# Side-chain replacements in a nanobody against FeaR

The target is the transcriptional activator FeaR from Klebsiella pneumoniae.

Target sequence: MRPVLHQRDPAPSRREKQFQKIIALIDASIQSEHLRPEWLASETGMSVRSLYRLFADQGLVVAQYIKNRRLDLCAQALQNVHDDEKLAGIGYRWGFSDHSHFSTAFKQRFGVTPGEYRKRCR

Starting nanobody, numbered sequentially: ELQLVESGGGLVQAGGSLTVSCAASGFLLSTNLTGWSRQAPGKERELVAYIFLAGVTIYEDTVKGRFTISRDNAKNTLYLQMNSLKPEDTAMYYCARSTLGVHSPDYWGQGTQVTVSG

Predicted structure:
Amino acid sequence: MRPVLHQRDPAPSRREKQFQKIIALIDASIQSEHLRPEWLASETGMSVRSLYRLFADQGLVVAQYIKNRRLDLCAQALQNVHDDEKLAGIGYRWGFSDHSHFSTAFKQRFGVTPGEYRKRCR
Amino acid sequence: ELQLVESGGGLVQAGGSLTVSCAASGFLLSTNLTGWSRQAPGKERELVAYIFLAGVTIYEDTVKGRFTISRDNAKNTLYLQMNSLKPEDTAMYYCARSTLGVHSPDYWGQGTQVTVSG
């Protein structure tokens, strides 16, 4: 274990608490088109470099984390959709501006297209 | 350092049940895509089950309905409950983390052997 990574038994470090606050801010802002690493750094009073390092300490890339979180929420939304009328709009609701890019990213993450995913949930 | 340590494997009769677990350190299960893959002798490693950040789960078709993935975020531990086990479920079971998607894991453990006889 690297010295900067703590076991879960001790109280959370200052960096771990800071990370959790940023995760909460991402969740609160997840549908905003303004949610970008630069905006996050500004809102939390840190440099973009410090933000990237904080995520790297957790094994994450901040931009990819935001995209992944949005995809997971899309999948959750697809579990509740009754027909095809909302499929095209699901990516838009969760911050994707292009249906083709949404479908490609969704398939990369879940292994199936959004349409296939919804069919399997039924 | 990032670590995934599987445990709970063993020998089970066909039709039986077994739970394997995976203790994660160096990262949080609540912020990472994690799941289980397996590799039978002479075969490629295949996806078994994944649990996503919002708790959404996916399963490989042949295990759906028999296997249940879950996690305990307080213990940072991932579980796979396997019911109605069949000889074809015999494999080394690996806990995995993926940054991109379910077919591209970037960390996994040493595995735990599950052997189903009969």
């Amino acid at each position: 274990m690297r010295p900067v990574l703590h076991q879960r038994d001790p109280a959370p470090s200052r960096r771990e608490k800071q990370f959790q606050k940023i995760i909460a801010l991402i969740d609160a802002s997840i549908q905003s088109e303004h949610l970008r690493p630069e905006w996050l750094a500004s809102e939390t009073g840190m440099s973009v470099r410090s933000l990237y390092r904080l995520f790297a300490d957790q094994g994450l890339v901040v931009a990819q984390y935001i995209k992944n979180r949005r995809l997971d929420l899309c999948a959750q939304a697809l579990q509740n959709v009754h027909d095809d009328e909302k499929l095209a709009g699901i990516g838009y609701r969760w911050g994707f501006s292009d249906h083709s890019h949404f479908s490609t990213a969704f398939k990369q993450r879940f292994g199936v297209t959004p349409g296939e995913y919804r069919k399997r949930c039924r | 350092e990032l670590q995934l340590v599987e445990s709970g494997g063993g020998l089970v009769q066909a039709g039986g049940s077994l739970t394997v677990s995976c203790a994660a350190s160096g990262f949080l299960l609540s912020t990472n895509l994690t799941g289980w893959s397996r590799q039978a002798p002479g075969k490629e490693r295949e996806l078994v089950a994944y649990i996503f950040l919002a708790g959404v789960t996916i399963y490989e078709d042949t295990v759906k309905g028999r296997f249940t993935i879950s996690r305990d975020n307080a213990k940072n531990t991932l579980y796979l409950q396997m019911n109605s086990l069949k000889p074809e479920d015999t494999a080394m079971y690996y806990c995995a983390r993926s940054t991109l998607g379910v077919h591209s894991p970037d960390y996994w453990g040493q595995g735990t052997q599950v052997t189903v006889s009969g």

All structures and binding effects here are computed, so read them as predictions rather than measurements.

## F52H and L100W

If F52H and L100W are introduced, the predicted verdict is a large impairment. In the parent sequence (the best design so far), binder Phe52 in CDR2 rests against target Asp72, Arg109 and Phe110, while binder Leu100 in CDR3 meets target Gln64. The mutant cannot be placed reliably, and either replacement could be responsible.

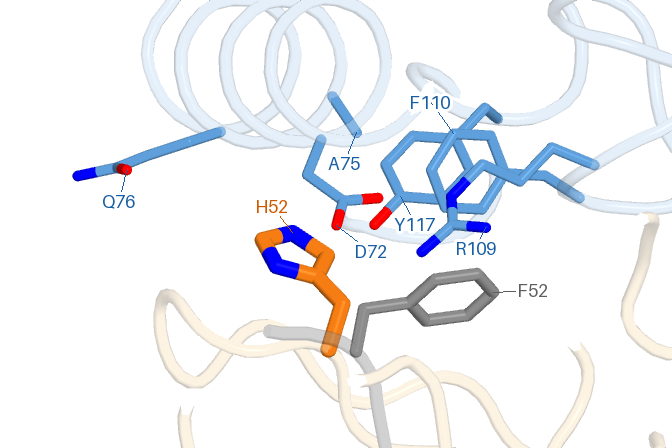
F52H near target Asp72, Arg109 and Phe110, with the old side chain gray, the new one orange and target residues blue. Dashes in these pictures mark polar contacts in a single prediction; some don't hold up in repeat predictions, and the text doesn't count them.

## L100S and H103F

Here's my read on L100S with H103F: probably a loss in predicted affinity. Serine removes the nonpolar bulk beside target Gln64, and phenylalanine replaces a CDR3 histidine that grazes target Gly111. The resulting complex is too uncertain to show why the pair falls short.

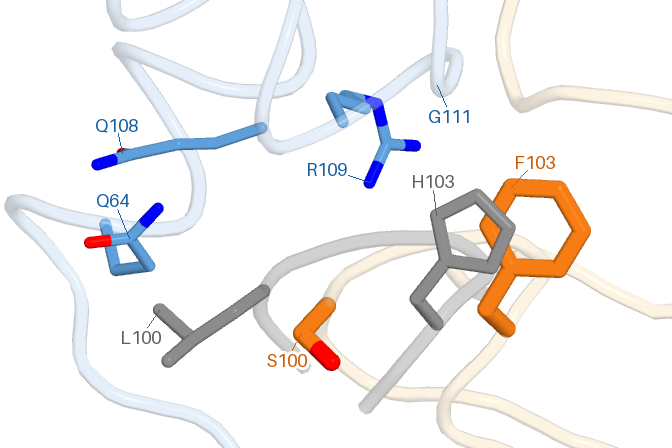
L100S and H103F with target Gln64, Gln108, Arg109 and Gly111.

## R97S

Predicted affinity for the R97S mutant stays about the same. Binder Arg97 in CDR3 only brushes target Gln58 and Gly59, and serine makes no lasting contact, so the charge seems dispensable. Binder Leu100 gains a backbone hydrogen bond to target Arg109, but the parent sequence stays unchanged.

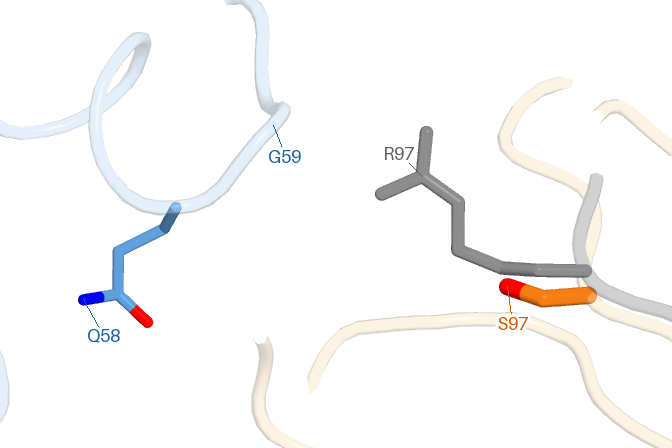
R97S beside target Gln58 and Gly59.

## F52M

F52M is worth a look, because it sharply impairs modelled binding. Methionine is hydrophobic too, yet no dependable binding arrangement emerges. This single replacement suggests that the surface formed by target Asp72, Arg109 and Phe110 needs a flat, rigid ring against it.

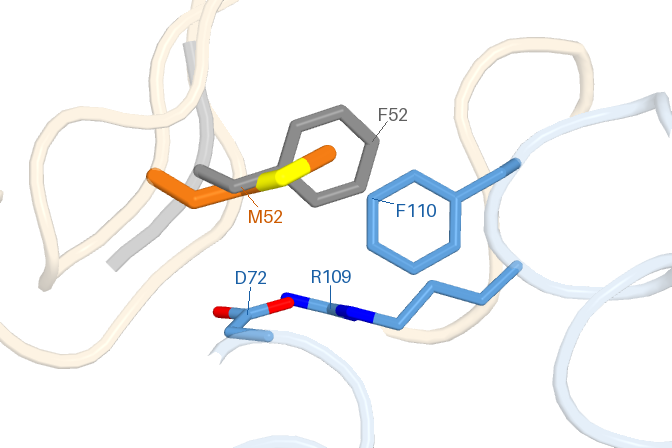
F52M with target Asp72, Arg109 and Phe110.

## L28E and L100H

The computed interface for L28E with L100H is likely far worse than that of the parent sequence. Binder Leu28 in CDR1 lightly touches target Phe19, Gln20 and Gln58. A charge beside that phenylalanine may be costly, as may histidine near target Gln64, but the mutant's placement is unresolved.

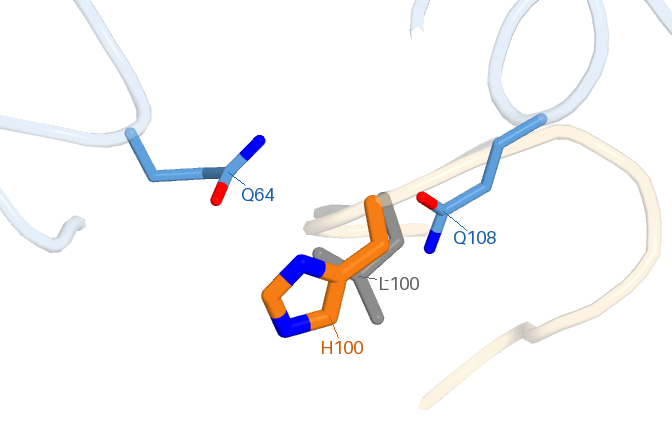
L100H with target Gln64 and Gln108.

## I58L

If I58L is introduced, the expected verdict is essentially no change. This CDR2 side chain still skims target Phe110, trading a glancing contact with target Tyr117 for one with Arg120. Binder framework residue Asp61 loses its salt bridge to target Arg120, apparently at little cost. The replacement is not kept.

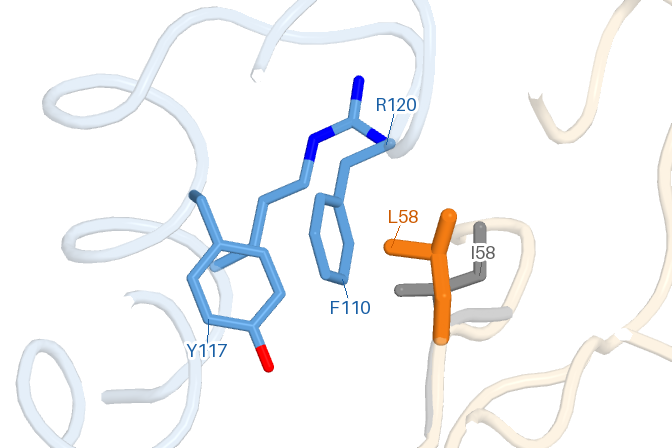
I58L near target Phe110, Tyr117 and Arg120.

## R97E and G101L

My read on R97E with G101L: probably a large loss in predicted affinity. Binder Gly101 in CDR3 sits just within reach of target Gln108 and Arg109, where leucine may crowd the loop. The charge reversal at binder position 97 could also matter, and no trustworthy complex settles the question.

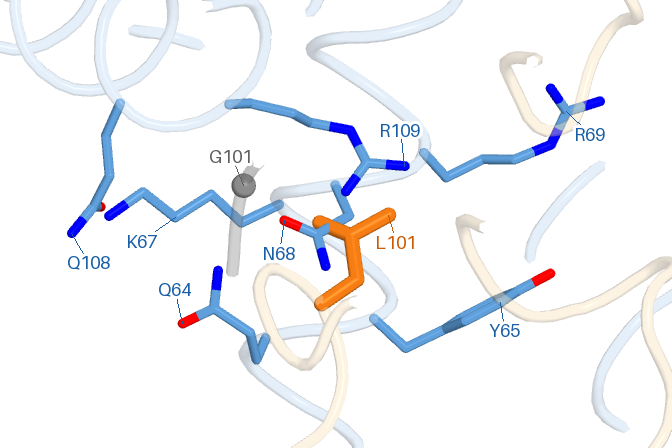
G101L laid onto the parent sequence's pose, near target Asn68, Gln108 and Arg109.

## H103Y

Predicted affinity for the H103Y mutant goes down steeply. Binder His103 has only a faint contact with target Gly111, yet with tyrosine the nanobody finds no convincing placement. The contacts do not explain so large an effect.

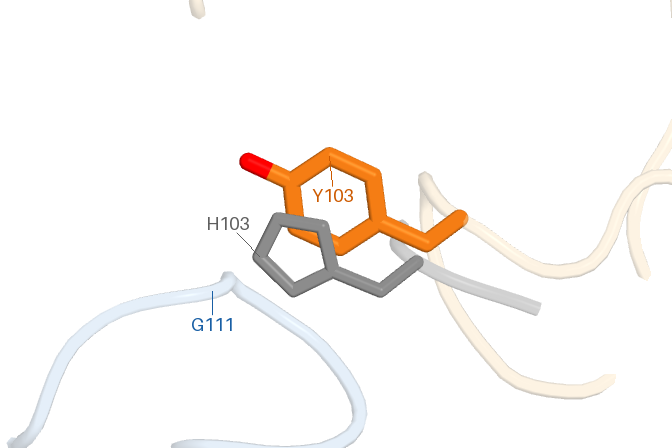
H103Y beside target Gly111.

## T31Y and G101K

T31Y with G101K deserves a look, because it greatly impairs predicted binding. Binder Thr31 in CDR1 nestles against target Phe19, Ile23 and Tyr65. Tyrosine may overfill that hydrophobic patch, and lysine may be repelled by target Arg109, though the mutant's geometry is uncertain.

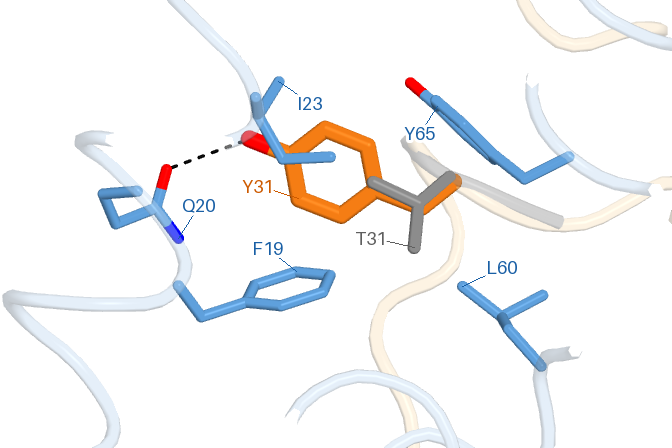
T31Y with target Phe19, Ile23 and Tyr65.

## G26A and T31G

The modelled interface for G26A with T31G is likely much poorer than that of the parent sequence. Glycine removes the side chain facing target Phe19, Ile23 and Tyr65. Alanine might also strain CDR1 where it grazes target Asp57. No reliable complex distinguishes these possibilities.

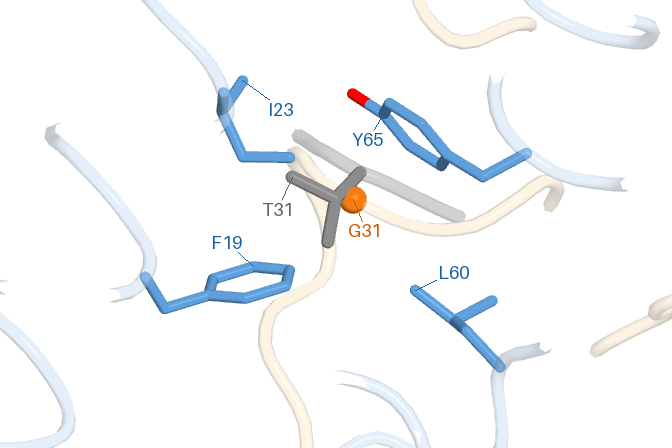
T31G with target Phe19, Ile23, Leu60 and Tyr65.

## V102Y and H103T

If V102Y and H103T are introduced, the predicted verdict is impairment. Binder Val102 lies against target Phe110 and forms a backbone-to-backbone hydrogen bond with target Arg109. Tyrosine could disturb this close fit, but losing binder His103 may contribute, and the mutant's position remains unclear.

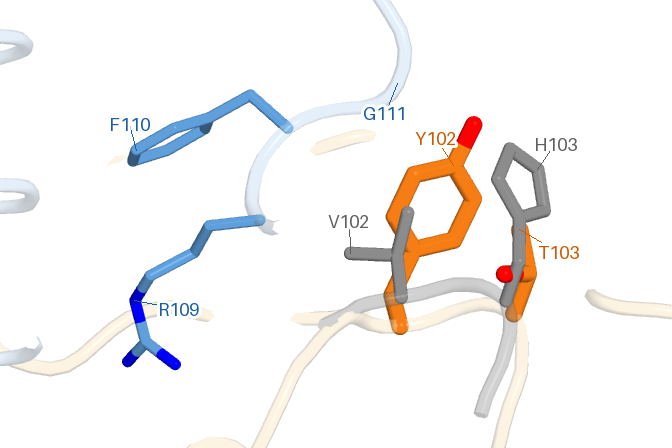
V102Y and H103T with target Arg109, Phe110 and Gly111.

## L100V

Here's my read on L100V: probably a gain in predicted affinity. Where leucine leans on target Gln64, valine meets target Gln108 and makes a backbone hydrogen bond to Arg109. The shorter side chain may let CDR3 settle more comfortably, even though binder Asp61 loses its salt bridge. This mutant becomes the parent sequence.

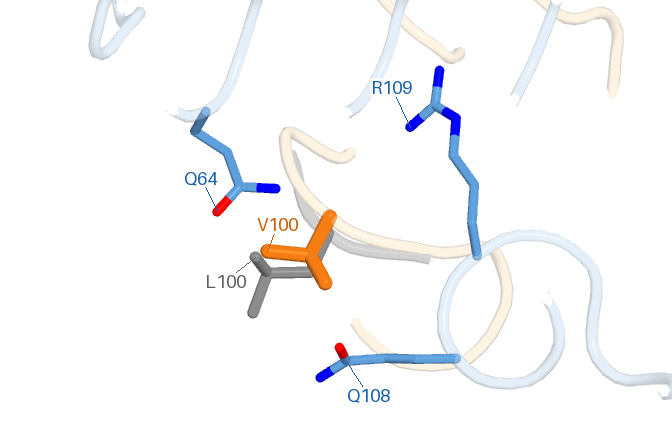
L100V with target Gln64, Gln108 and Arg109.

## L28F and G101N

Predicted affinity for the L28F and G101N mutant drops sharply. Binder Phe28 keeps leucine's contact with target Phe19 and adds Gln58, while binder Asn101 presses on target Gln108 and Arg109. However, binder Val56, Val100 and Val102 lose their packing against target Gln79, Gln108 and Phe110, respectively. Asparagine may be displacing its neighbours.

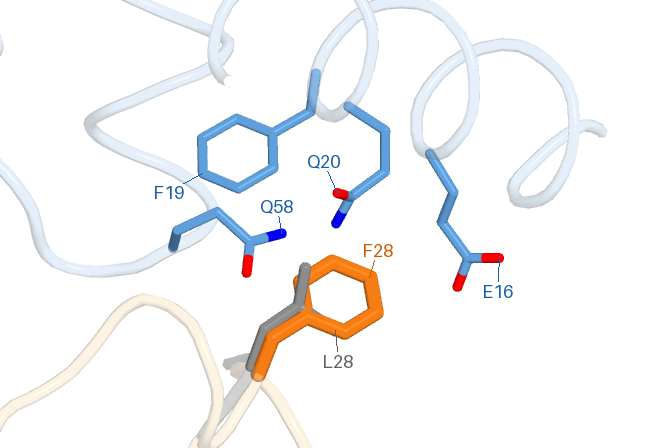
L28F with target Phe19, Gln20 and Gln58.

## L53I and G101N

L53I with G101N merits a look, because it severely weakens computed binding. In CDR2, binder Ile53 keeps the contact with target Tyr65 and the backbone bond to Asp72, but no longer packs against Arg69 or Asp72. Binder Ala54 gains a backbone bond to that aspartate.

Binder Asn101 leans on target Arg109, while binder Val100 and Val102 again lose packing, and Val102 also loses its backbone bond. The repeated disruption casts suspicion on G101N.

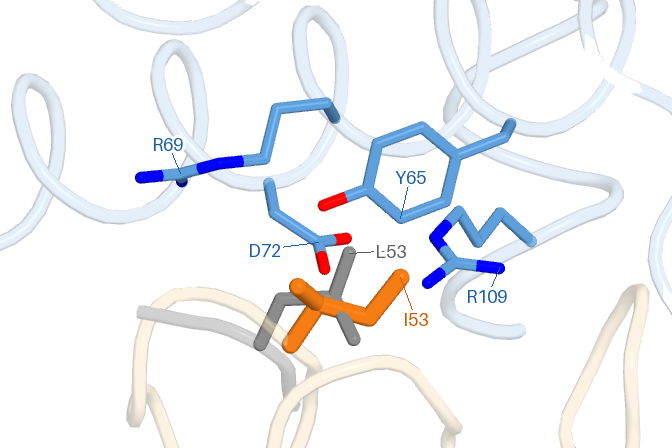
L53I with target Tyr65, Arg69 and Asp72.

## L53I and V100G

The predicted interface for L53I with V100G is likely better than that of the parent sequence. Binder Ile53 contacts target Tyr65 and Arg69, giving up packing against Asp72 but keeping the backbone bond to it. Binder Gly100 leaves target Gln108 yet retains its bond to Arg109, suggesting that the backbone matters most here. Both replacements carry forward, with their separate effects unknown.

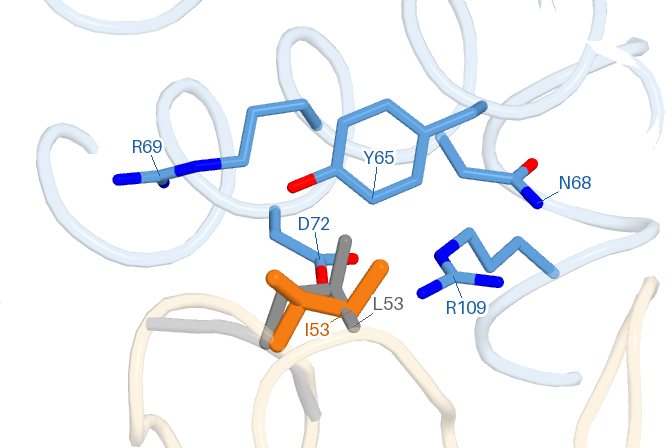
L53I among target Tyr65, Asn68, Arg69 and Asp72.

## L28F and N32Y

If L28F and N32Y are introduced, the predicted verdict is improvement. Binder Phe28 extends beyond target Phe19 to Gln20 and Gln58. Binder Asn32 hardly reaches target Leu60, whereas tyrosine rests against it and hydrogen-bonds to the target backbone at Gln58 and Gly59. This broader CDR1 surface may outweigh the contact lost between binder Leu33 and target Arg109. Both replacements join the parent sequence.

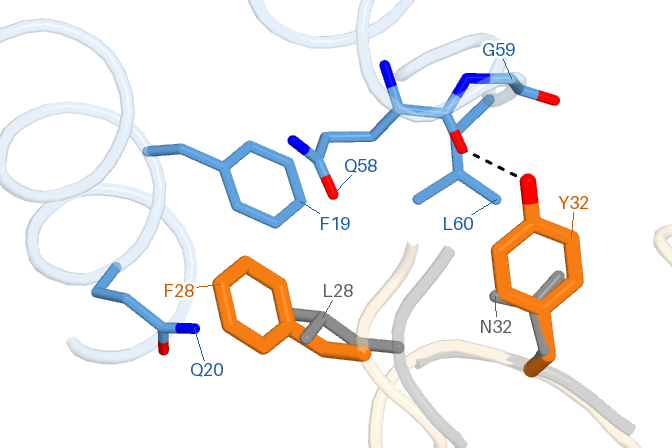
L28F and N32Y with target Phe19, Gln20, Gln58, Gly59 and Leu60.

## F28L and T99E

My read on F28L with T99E: probably a loss in computed affinity. Binder Leu28 retains target Phe19 but gives up Gln20 and Gln58, and binder Val56 loses target Gln79. In CDR3, binder Glu99 preserves threonine's backbone bond to target Asn68. Reduced packing is a plausible cause, although the new charge may contribute.

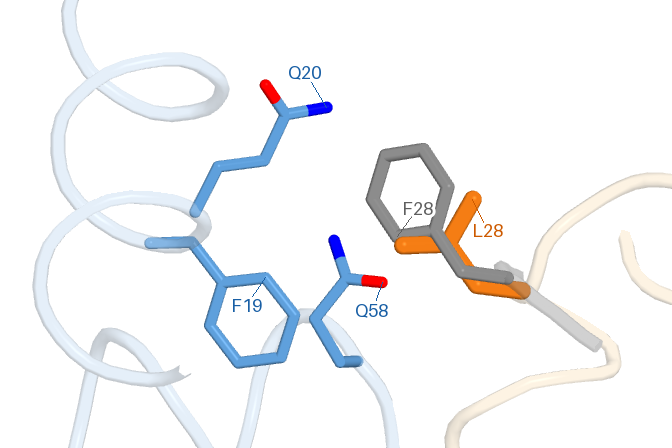
F28L with target Phe19, Gln20 and Gln58.

## F52Y and T99R

Predicted affinity for the F52Y and T99R mutant stays roughly level. Both positions keep their contacts, while binder Tyr52 and Arg99 add hydrogen bonds to the target backbone at Arg109 and Gly59, respectively. Such bonds may only repay the cost of taking polar groups out of water. Neither replacement is kept.

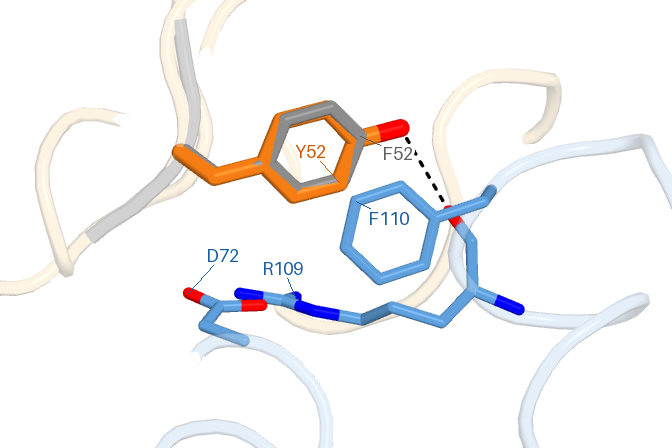
F52Y with target Asp72, Arg109 and Phe110.

## What the predictions favor

The best design carries L28F, N32Y, L53I and L100G, the last reached by way of valine. Its interface is modelled with confidence, and its predicted binding is far better than that of the starting nanobody.

Final sequence: ELQLVESGGGLVQAGGSLTVSCAASGFFLSTYLTGWSRQAPGKERELVAYIFIAGVTIYEDTVKGRFTISRDNAKNTLYLQMNSLKPEDTAMYYCARSTGGVHSPDYWGQGTQVTVSG

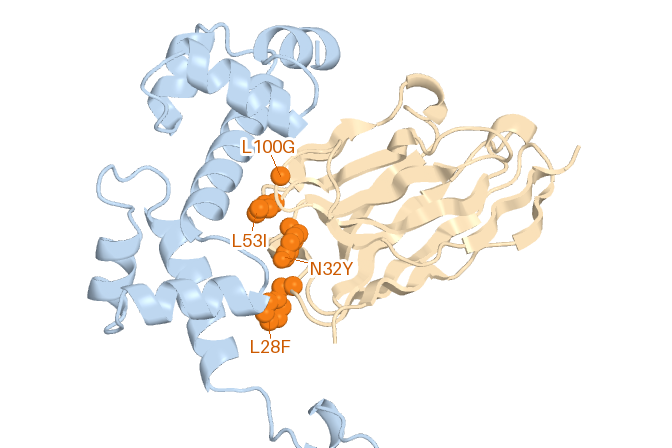
The final complex, with the target pale blue, the binder pale orange and side chains that differ from the start as orange spheres.

In CDR1, the predictions favor aromatic Phe28 and Tyr32 together, covering target Phe19, Gln20 and Gln58 through Leu60. Compact binder Thr31 suits the patch of target Phe19, Ile23 and Tyr65.

In CDR2, they favor a six-membered aromatic ring at position 52 against target Asp72, Arg109 and Phe110. Branched hydrophobic side chains suit binder position 53, beside target Tyr65 and Arg69, and the binder backbone at 53 and 54 bonds to target Asp72. Binder Val56, never varied, covers target Ala75, Gln76, Gln79 and Phe110.

In CDR3, they favor a small residue at 100, glycine at 101 and valine at 102, with backbone hydrogen bonds to target Asn68 and Arg109.

They disfavor methionine at binder position 52 and tyrosine at 103. Paired replacements also caution, less directly, against bulk at binder positions 100 to 102, glycine or tyrosine at 31, and glutamate at 28, 97 or 99.